The target was the eukaryotic large ribosomal subunit protein uL14: MSKRGRGGSSGAKFRISLGLPVGAVINCADNTGAKNLYIISVKGIKGRLNRLPSAGVGDMVMATVKKGKPELRKKVHPAVVIRQRKSYRRKDGVFLYFEDNAGVIVNNKGEMKGSAITGPVAKECADLWPRIASNAGSIA

The starting binder was a nanobody (VHH), with residues numbered sequentially along each chain: EVQLVESGGGLVQPGRSLTLSCAASGFTSGDILMGWYRQAPGKQRELVAAIIGDPTLIADSVKGRFTISRDNAKNSIYLQMNSLRPEDTALYYCAALDFDAKRFYWGQGTQVTVSS

Co-folded model of the target and the binder:
């Protein structure tokens, strides 16, 4: 069996409260020229509920851009959520939340399209996405 | 009032084809993403295909088998499903994102069952 023993995904994620359903709009925190990201799907298996899919920090989503550079608008981009306003509990028992909801555009391999991130990146995201972590100015 | 009406679902044998239709009405914005989602028993609803202007998006799990198209004159979208497999069995929902209203609209769903 795997040394981690946690299942078939490439990385284990501690379960947290998910704050971003399909249809939510979040800030784009990278320097690609996209201003916002509208979530249209959440990648992977999330929760056991019969409700609509939701995302939280560290989740990859498919999103579309309404405001930003023309080459980014009216297209669908993979993106990773780096901050969420909905409070969540960490393993050490600390509850925290961010002042905004934000994401960054990536390719399907999780490599950022941009080269810089404005504002902090949640540790949960940085732990799962090395390419995002390497572009983070701070990790909270 | 926004309405999305799906049709075309049914029971089909593996390897066969089916076309789903969705008629949209009541939108005031011309800048709308439309698409198909599906939900199999015990699973979360997932995106199958979406269309926003040109180009389109097709989910990896159905790439090469499913295509999406739009008829602007009828304000309708279509999902052509070829080479159907049992794992494609699901309730298929038409959906629309109205960017101006910041609202995501869902149809009531049409059942597709692929089995012998």
């Amino acid at each position: 069996m795997s040394k981690r023993g946690r299942g078939g995904s490439s990385g284990a994620k501690f379960r947290i409260s998910l704050g971003l359903p399909v249809g939510a709009v979040i800030n784009c925190a990278d320097n690609t020229g996209a201003k916002n990201l509208y979530i249209i799907s959440v990648k992977g298996i999330k929760g056991r509920l019969n409700r609509l899919p939701s995302a939280g920090v560290g989740d990859m989503v498919m999103a579309t851009v309404k405001k930003g550079k023309p080459e980014l608008r009216k297209k669908v981009h993979p993106a990773v959520v780096i901050r969420q306003r909905k409070s969540y509990r960490r393993k050490d028992g600390v509850f925290l939340y961010f002042e905004d909801n934000a994401g960054v555009i990536v390719n399907n391999k999780g490599e950022m399209k941009g080269s810089a991130i404005t504002g902090p990146v949640a540790k949960e995201c940085a732990d799962l996405w090395p390419r995002i972590a390497s572009n983070a100015g701070s990790i909270a | 009032e926004v309405q999305l009406v799906e049709s075309g679902g049914g029971l089909v044998q593996p390897g066969r084809s089916l076309t789903l239709s969705c008629a949209a009405s009541g939108f005031t914005s011309g800048d709308i993403l439309m698409g198909w989602y599906r939900q199999a028993p015990g699973k979360q609803r997932e995106l199958v295909a979406a269309i926003i202007g040109d180009p389109t998006l097709i989910a990896d799990s159905v790439k090469g088998r499913f295509t999406i198209s739009r008829d602007n004159a009828k304000n309708s979208i279509y999902l052509q499903m070829n080479s159907l497999r049992p794992e494609d069995t699901a309730l298929y929902y038409c959906a629309a994102l109205d960017f101006d209203a910041k609202r995501f609209y869902w149809g009531q769903g049409t059942q597709v069952t692929v089995s012998s």

The site on uL14 spanned strands carrying Tyr38, Ile40, Met62, Thr64 and Val76, together with loops bearing Val22, Leu52, Lys66 and Lys74. The nanobody's CDR3 covered target Tyr38, CDR1 reached Thr64 and Lys66, and CDR2 lay by Lys74 and Val76, while its framework met Ile40 and Leu52. All structures and effects on binding described here were computed, and none was tested in an experiment.

The first design, L57W/K102I, was predicted to be neutral. In CDR2, Leu57 had rested against target Val76, and the larger tryptophan reached Met62 as well. In CDR3, Lys102 had only grazed target Tyr38, whereas isoleucine packed against both Tyr38 and Val25. Binder Phe104 also gained contact with target Ile40. The extra packing brought no clear predicted benefit, so the starting sequence remained the baseline.

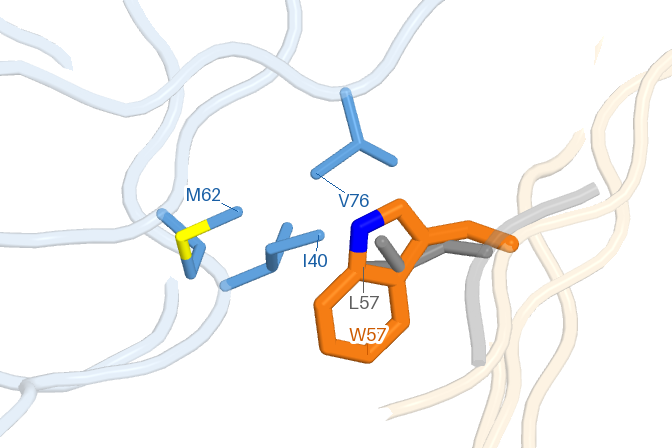
L57W beside target Ile40, Met62 and Val76, with the old side chain gray, the new one orange and target residues blue. The close-ups each come from a single predicted structure, whose polar contacts are dashed; the text follows the consensus of the predictions, so the two can differ.

With L57Y/F99Y, predicted affinity increased. Tyr57 added target Met62 to the existing Val76 contact. In CDR3, Phe99 had packed against target Tyr38, Thr64 and Lys66; tyrosine, with its added hydroxyl, stayed against Tyr38 and Lys66 and formed a hydrogen bond to Thr64. Either mutation could have supplied the gain, and both entered the baseline.

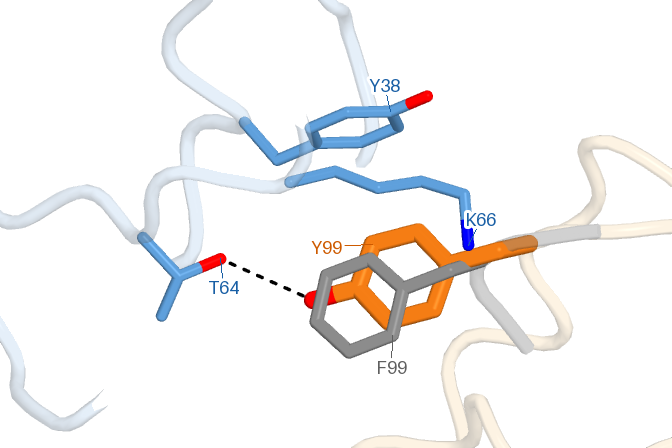
F99Y with target Tyr38, Thr64 and Lys66.

Y99V was computed to be strongly unfavorable and was set aside. The nanobody could no longer be placed reliably on the target, leaving no new contacts to interpret. A short, beta-branched valine plausibly could not span the surface that tyrosine had covered between target Tyr38 and Lys66.

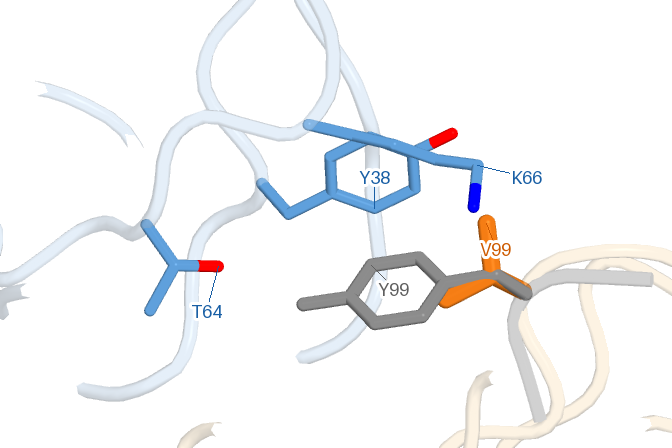
Y99V laid onto the earlier design's pose, near target Tyr38, Thr64 and Lys66.

F104W, also in CDR3, came out behind in the prediction. Phenylalanine had lain against target Val22 and Gly23, and tryptophan kept Gly23 but traded Val22 for Ile40. New framework contacts with target Asn50 and Pro53 did not make up the difference. The smaller ring may have fitted this patch better, and Phe104 stayed.

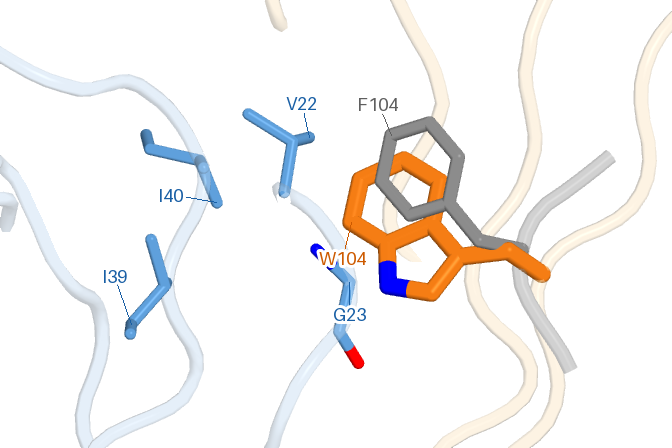
F104W among target Val22, Gly23, Ile39 and Ile40.

The CDR2 mutation P55S was predicted to be beneficial. Proline had simply leaned on target Lys74, while serine made a hydrogen bond to that residue's backbone. Binder Gln44 also picked up target Pro53. Serine can donate hydrogen bonds and allows a loop more freedom than proline, and either property may have helped. Ser55 joined the baseline.

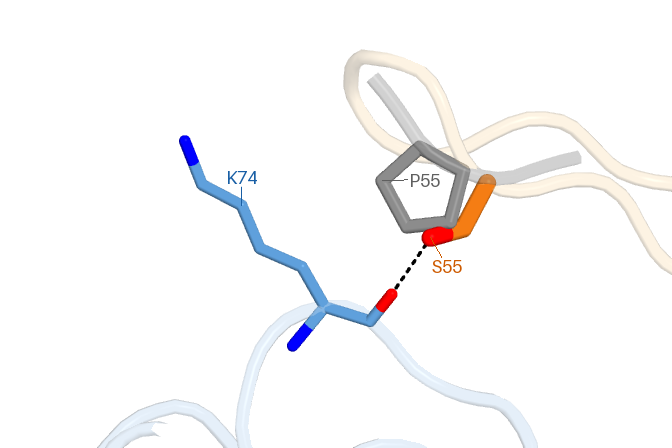
P55S next to target Lys74.

Y99W was inferior by the score, so tyrosine was retained. Tryptophan still covered target Tyr38, Thr64 and Lys66, but without the hydrogen bond to Thr64. In the framework, Gln39 gained a hydrogen bond to target Asn50, while Gln44 and Arg45 lost their packing against target Pro53 and Leu52. These changes suggested that the bulky indole altered how the nanobody sat.

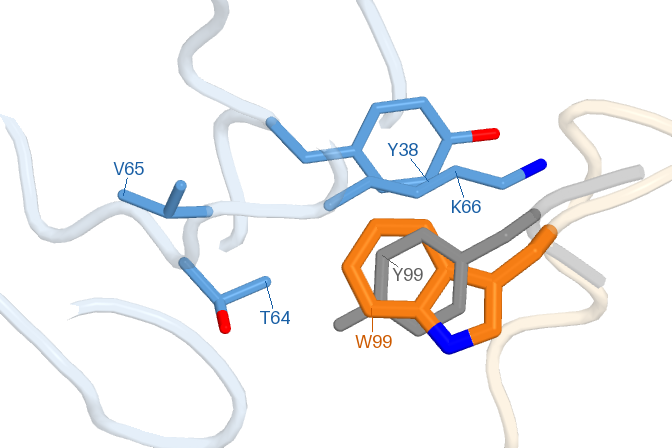
Y99W with target Tyr38, Thr64, Val65 and Lys66.

D31N left predicted affinity about the same. In CDR1, Asp31 had formed a salt bridge with target Lys66, which the uncharged asparagine hardly touched. Elsewhere, binder Ile52 gained target Val76 and binder Gln44 lost target Pro53. The salt bridge appeared to be worth little, as is common where water competes for the charges, and the baseline was unchanged.

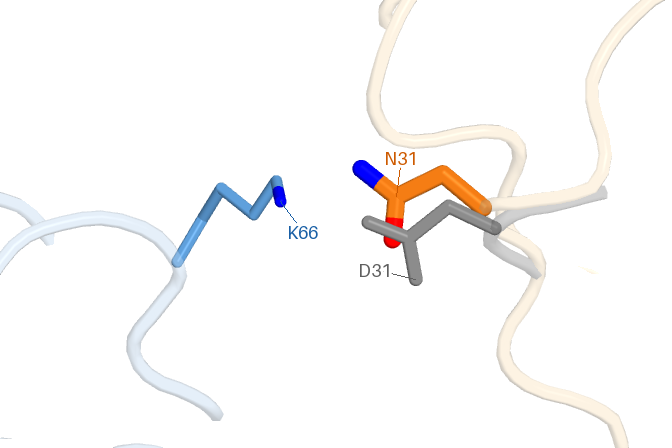
D31N beside target Lys66.

Predicted affinity decreased with L33W, which was not kept. Leu33 in CDR1 sat against target Ile40 and Thr64, and tryptophan touched the same residues. However, framework Leu47 lost target Ser41, and Gln44 lost target Pro53. The larger side chain found no new partner and may have nudged the framework away.

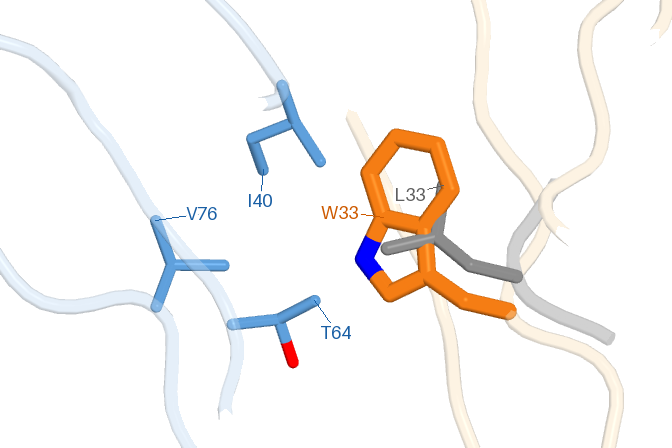
L33W with target Ile40, Thr64 and Val76.

D31E came out level with the baseline in the prediction. Glutamate, one methylene longer than aspartate, preserved the salt bridge to target Lys66, and no other contacts changed. A flexible lysine could probably accommodate either length. Asp31 remained in place.

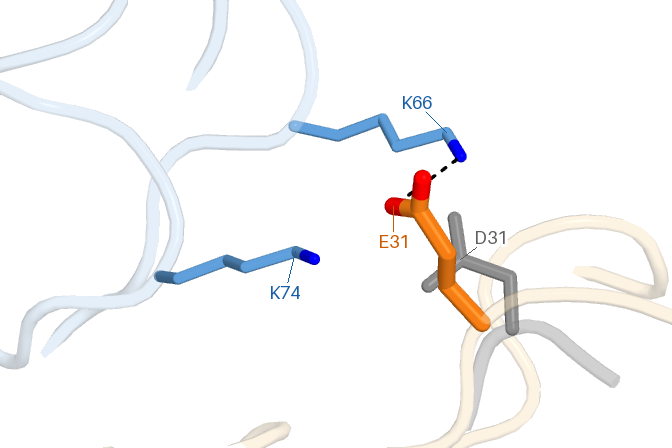
D31E near target Lys66 and Lys74.

The pair S55Y/Y99R was predicted to be highly deleterious and was dropped. No dependable binding arrangement emerged, so only the old contacts offered clues. A large ring replaced the serine that had bonded to the backbone of target Lys74, and a positive charge replaced the tyrosine beside target Lys66. Crowding, charge repulsion or both could have been responsible.

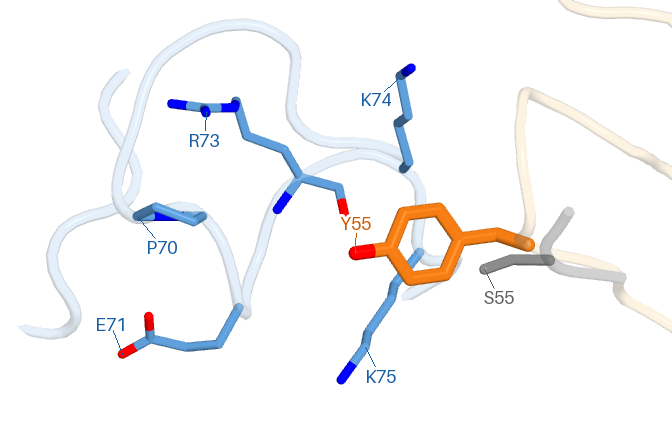
S55Y laid onto the earlier design's pose, near target Pro70, Glu71, Arg73, Lys74 and Lys75.

L97N fell far behind in the prediction. Leu97 in CDR3 had packed against target Tyr38, but asparagine, similar in size and much more polar, made only glancing contact. The nanobody shifted, and its Leu33, Gln44 and Arg45 lost target Thr64, Pro53 and Leu52, respectively. Hydrophobic packing at this position seemed to help seat the wider interface, and leucine was kept.

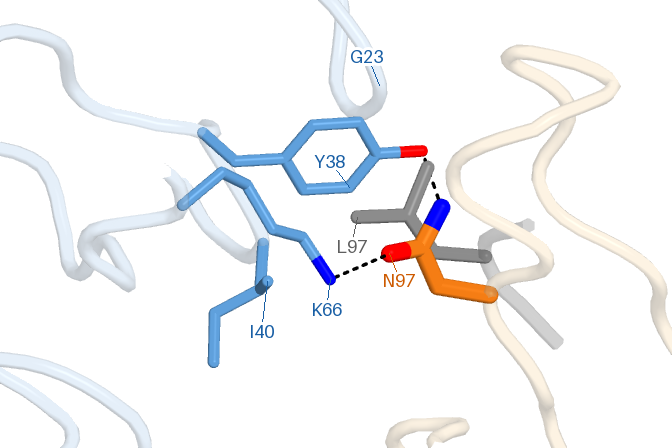
L97N among target Gly23, Tyr38, Ile40 and Lys66.

L33Q/S55E was computed to be very unfavorable. Gln33 scarcely engaged target Ile40 and Thr64, where leucine had packed, and Glu55 gave up the hydrogen bond to target Lys74 without finding a lasting partner. Binder Ile52 gained target Val76. The costs of the lost packing and the lost hydrogen bond could not be separated, and neither mutation was carried forward.

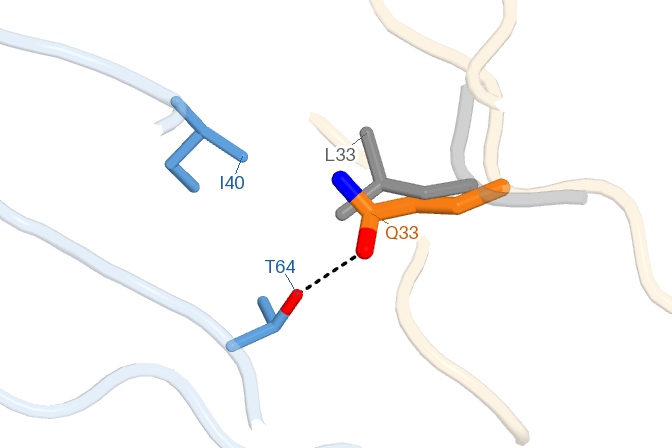
L33Q beside target Ile40 and Thor64.

With D31A/A50G, predicted affinity decreased sharply, and the baseline stood. Ala31 lost the salt bridge to target Lys66, although binder Asp100 formed one instead, and binder Leu33 lost target Thor64. Position 50 in CDR2 had no consistent target contact as either alanine or glycine. Since D31N had removed the same salt bridge without a clear penalty, the contacts did not fully explain the drop. Glycine might have loosened the nanobody's own structure, but it was not tested alone.

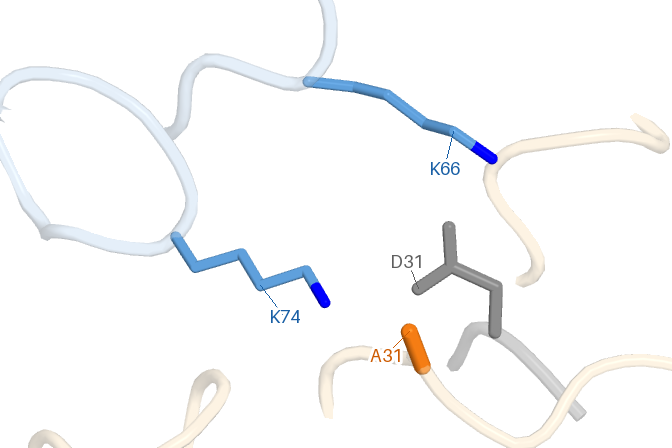
D31A near target Lys66 and Lys74.

Y99L came out ahead in the prediction and entered the baseline. Leucine gave up tyrosine's hydrogen bond to target Thor64 but packed against Tyr38, Thor64 and Lys66, while its backbone formed a hydrogen bond to Tyr38. Binder Asp100 gained a salt bridge to target Lys66, binder Asp31 packed against that same lysine, and Ser55 met target Lys75. With more reach than valine and less bulk than tyrosine or tryptophan, leucine may have filled the space while letting CDR3 settle closer.

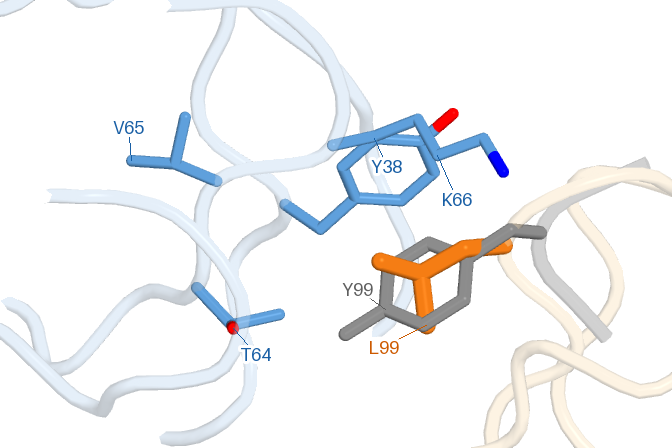
Y99L with target Tyr38, Thor64, Val65 and Lys66.

I52Y/L99Q was far inferior by the score and was discarded. The modeled complex was too uncertain to show new contacts. Ile52 in CDR2 had lain against target Lys74 and Lys75, where tyrosine may have been too large, and glutamine put a polar amide where Leu99 had offered a hydrophobic surface. Either change could have caused the loss.

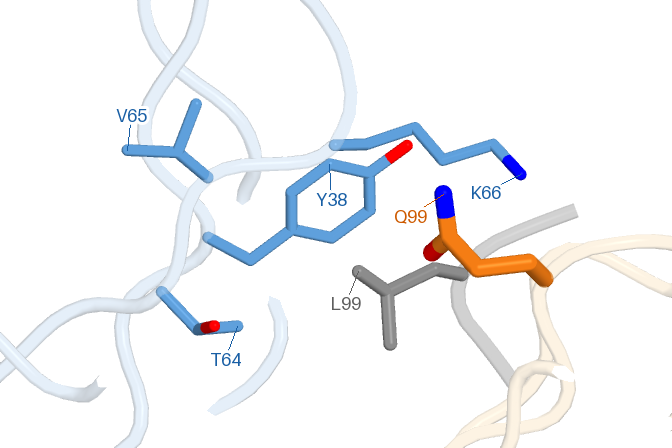
L99Q laid onto the earlier design's pose, near target Tyr38, Thor64, Val65 and Lys66.

The best design overall carried P55S/L57Y/F99L, had a confidently modeled interface and came out far ahead of the start in the prediction: EVQLVESGGGLVQPGRSLTLSCAASGFTSGDILMGWYRQAPGKQRELVAAIIGDSTYIADSVKGRFTISRDNAKNSIYLQMNSLRPEDTALYYCAALDLDAKRFYWGQGTQVTVSS

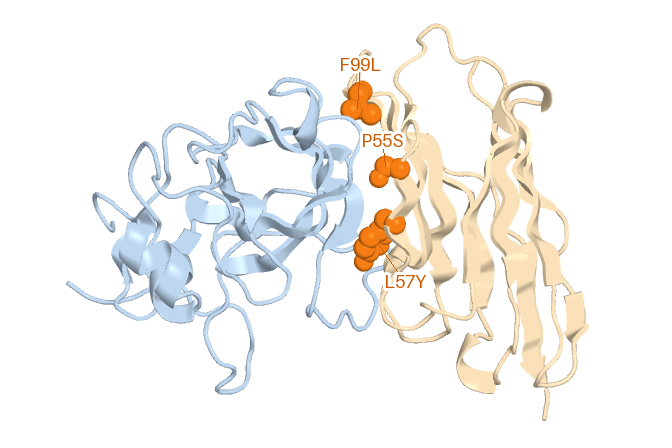
The whole final complex, with uL14 pale blue, the nanobody pale orange and side chains that differ from the start as orange spheres.

Against uL14, the predictions favored medium-sized hydrophobic side chains over target Tyr38, Ile40 and Thor64, supplied by binder Leu33, Leu97 and Leu99. At position 104, they preferred phenylalanine to tryptophan against target Val22 and Gly23. In CDR2, they favored small, polar Ser55 over proline beside target Lys74 and Lys75. Tyr57 covered target Met62 and Val76, though its own contribution was never isolated. Binder Asp31 and Asp100 paired with target Lys66, but position 31 accepted glutamate or asparagine about equally well. Framework Tyr37, Gln44, Leu47 and Trp106, none of them varied, extended the interface along the target from Ile40 to Pro53.

The predictions disfavored tryptophan at binder positions 33, 99 and 104, a short valine at 99 and a polar asparagine at 97. Designs with glutamine at 33, or glutamine or arginine at 99, also fared poorly, although each carried a second mutation. On the whole, the models favored a snug, nonpolar center without excess bulk, with polar and charged side chains facing the target's loops.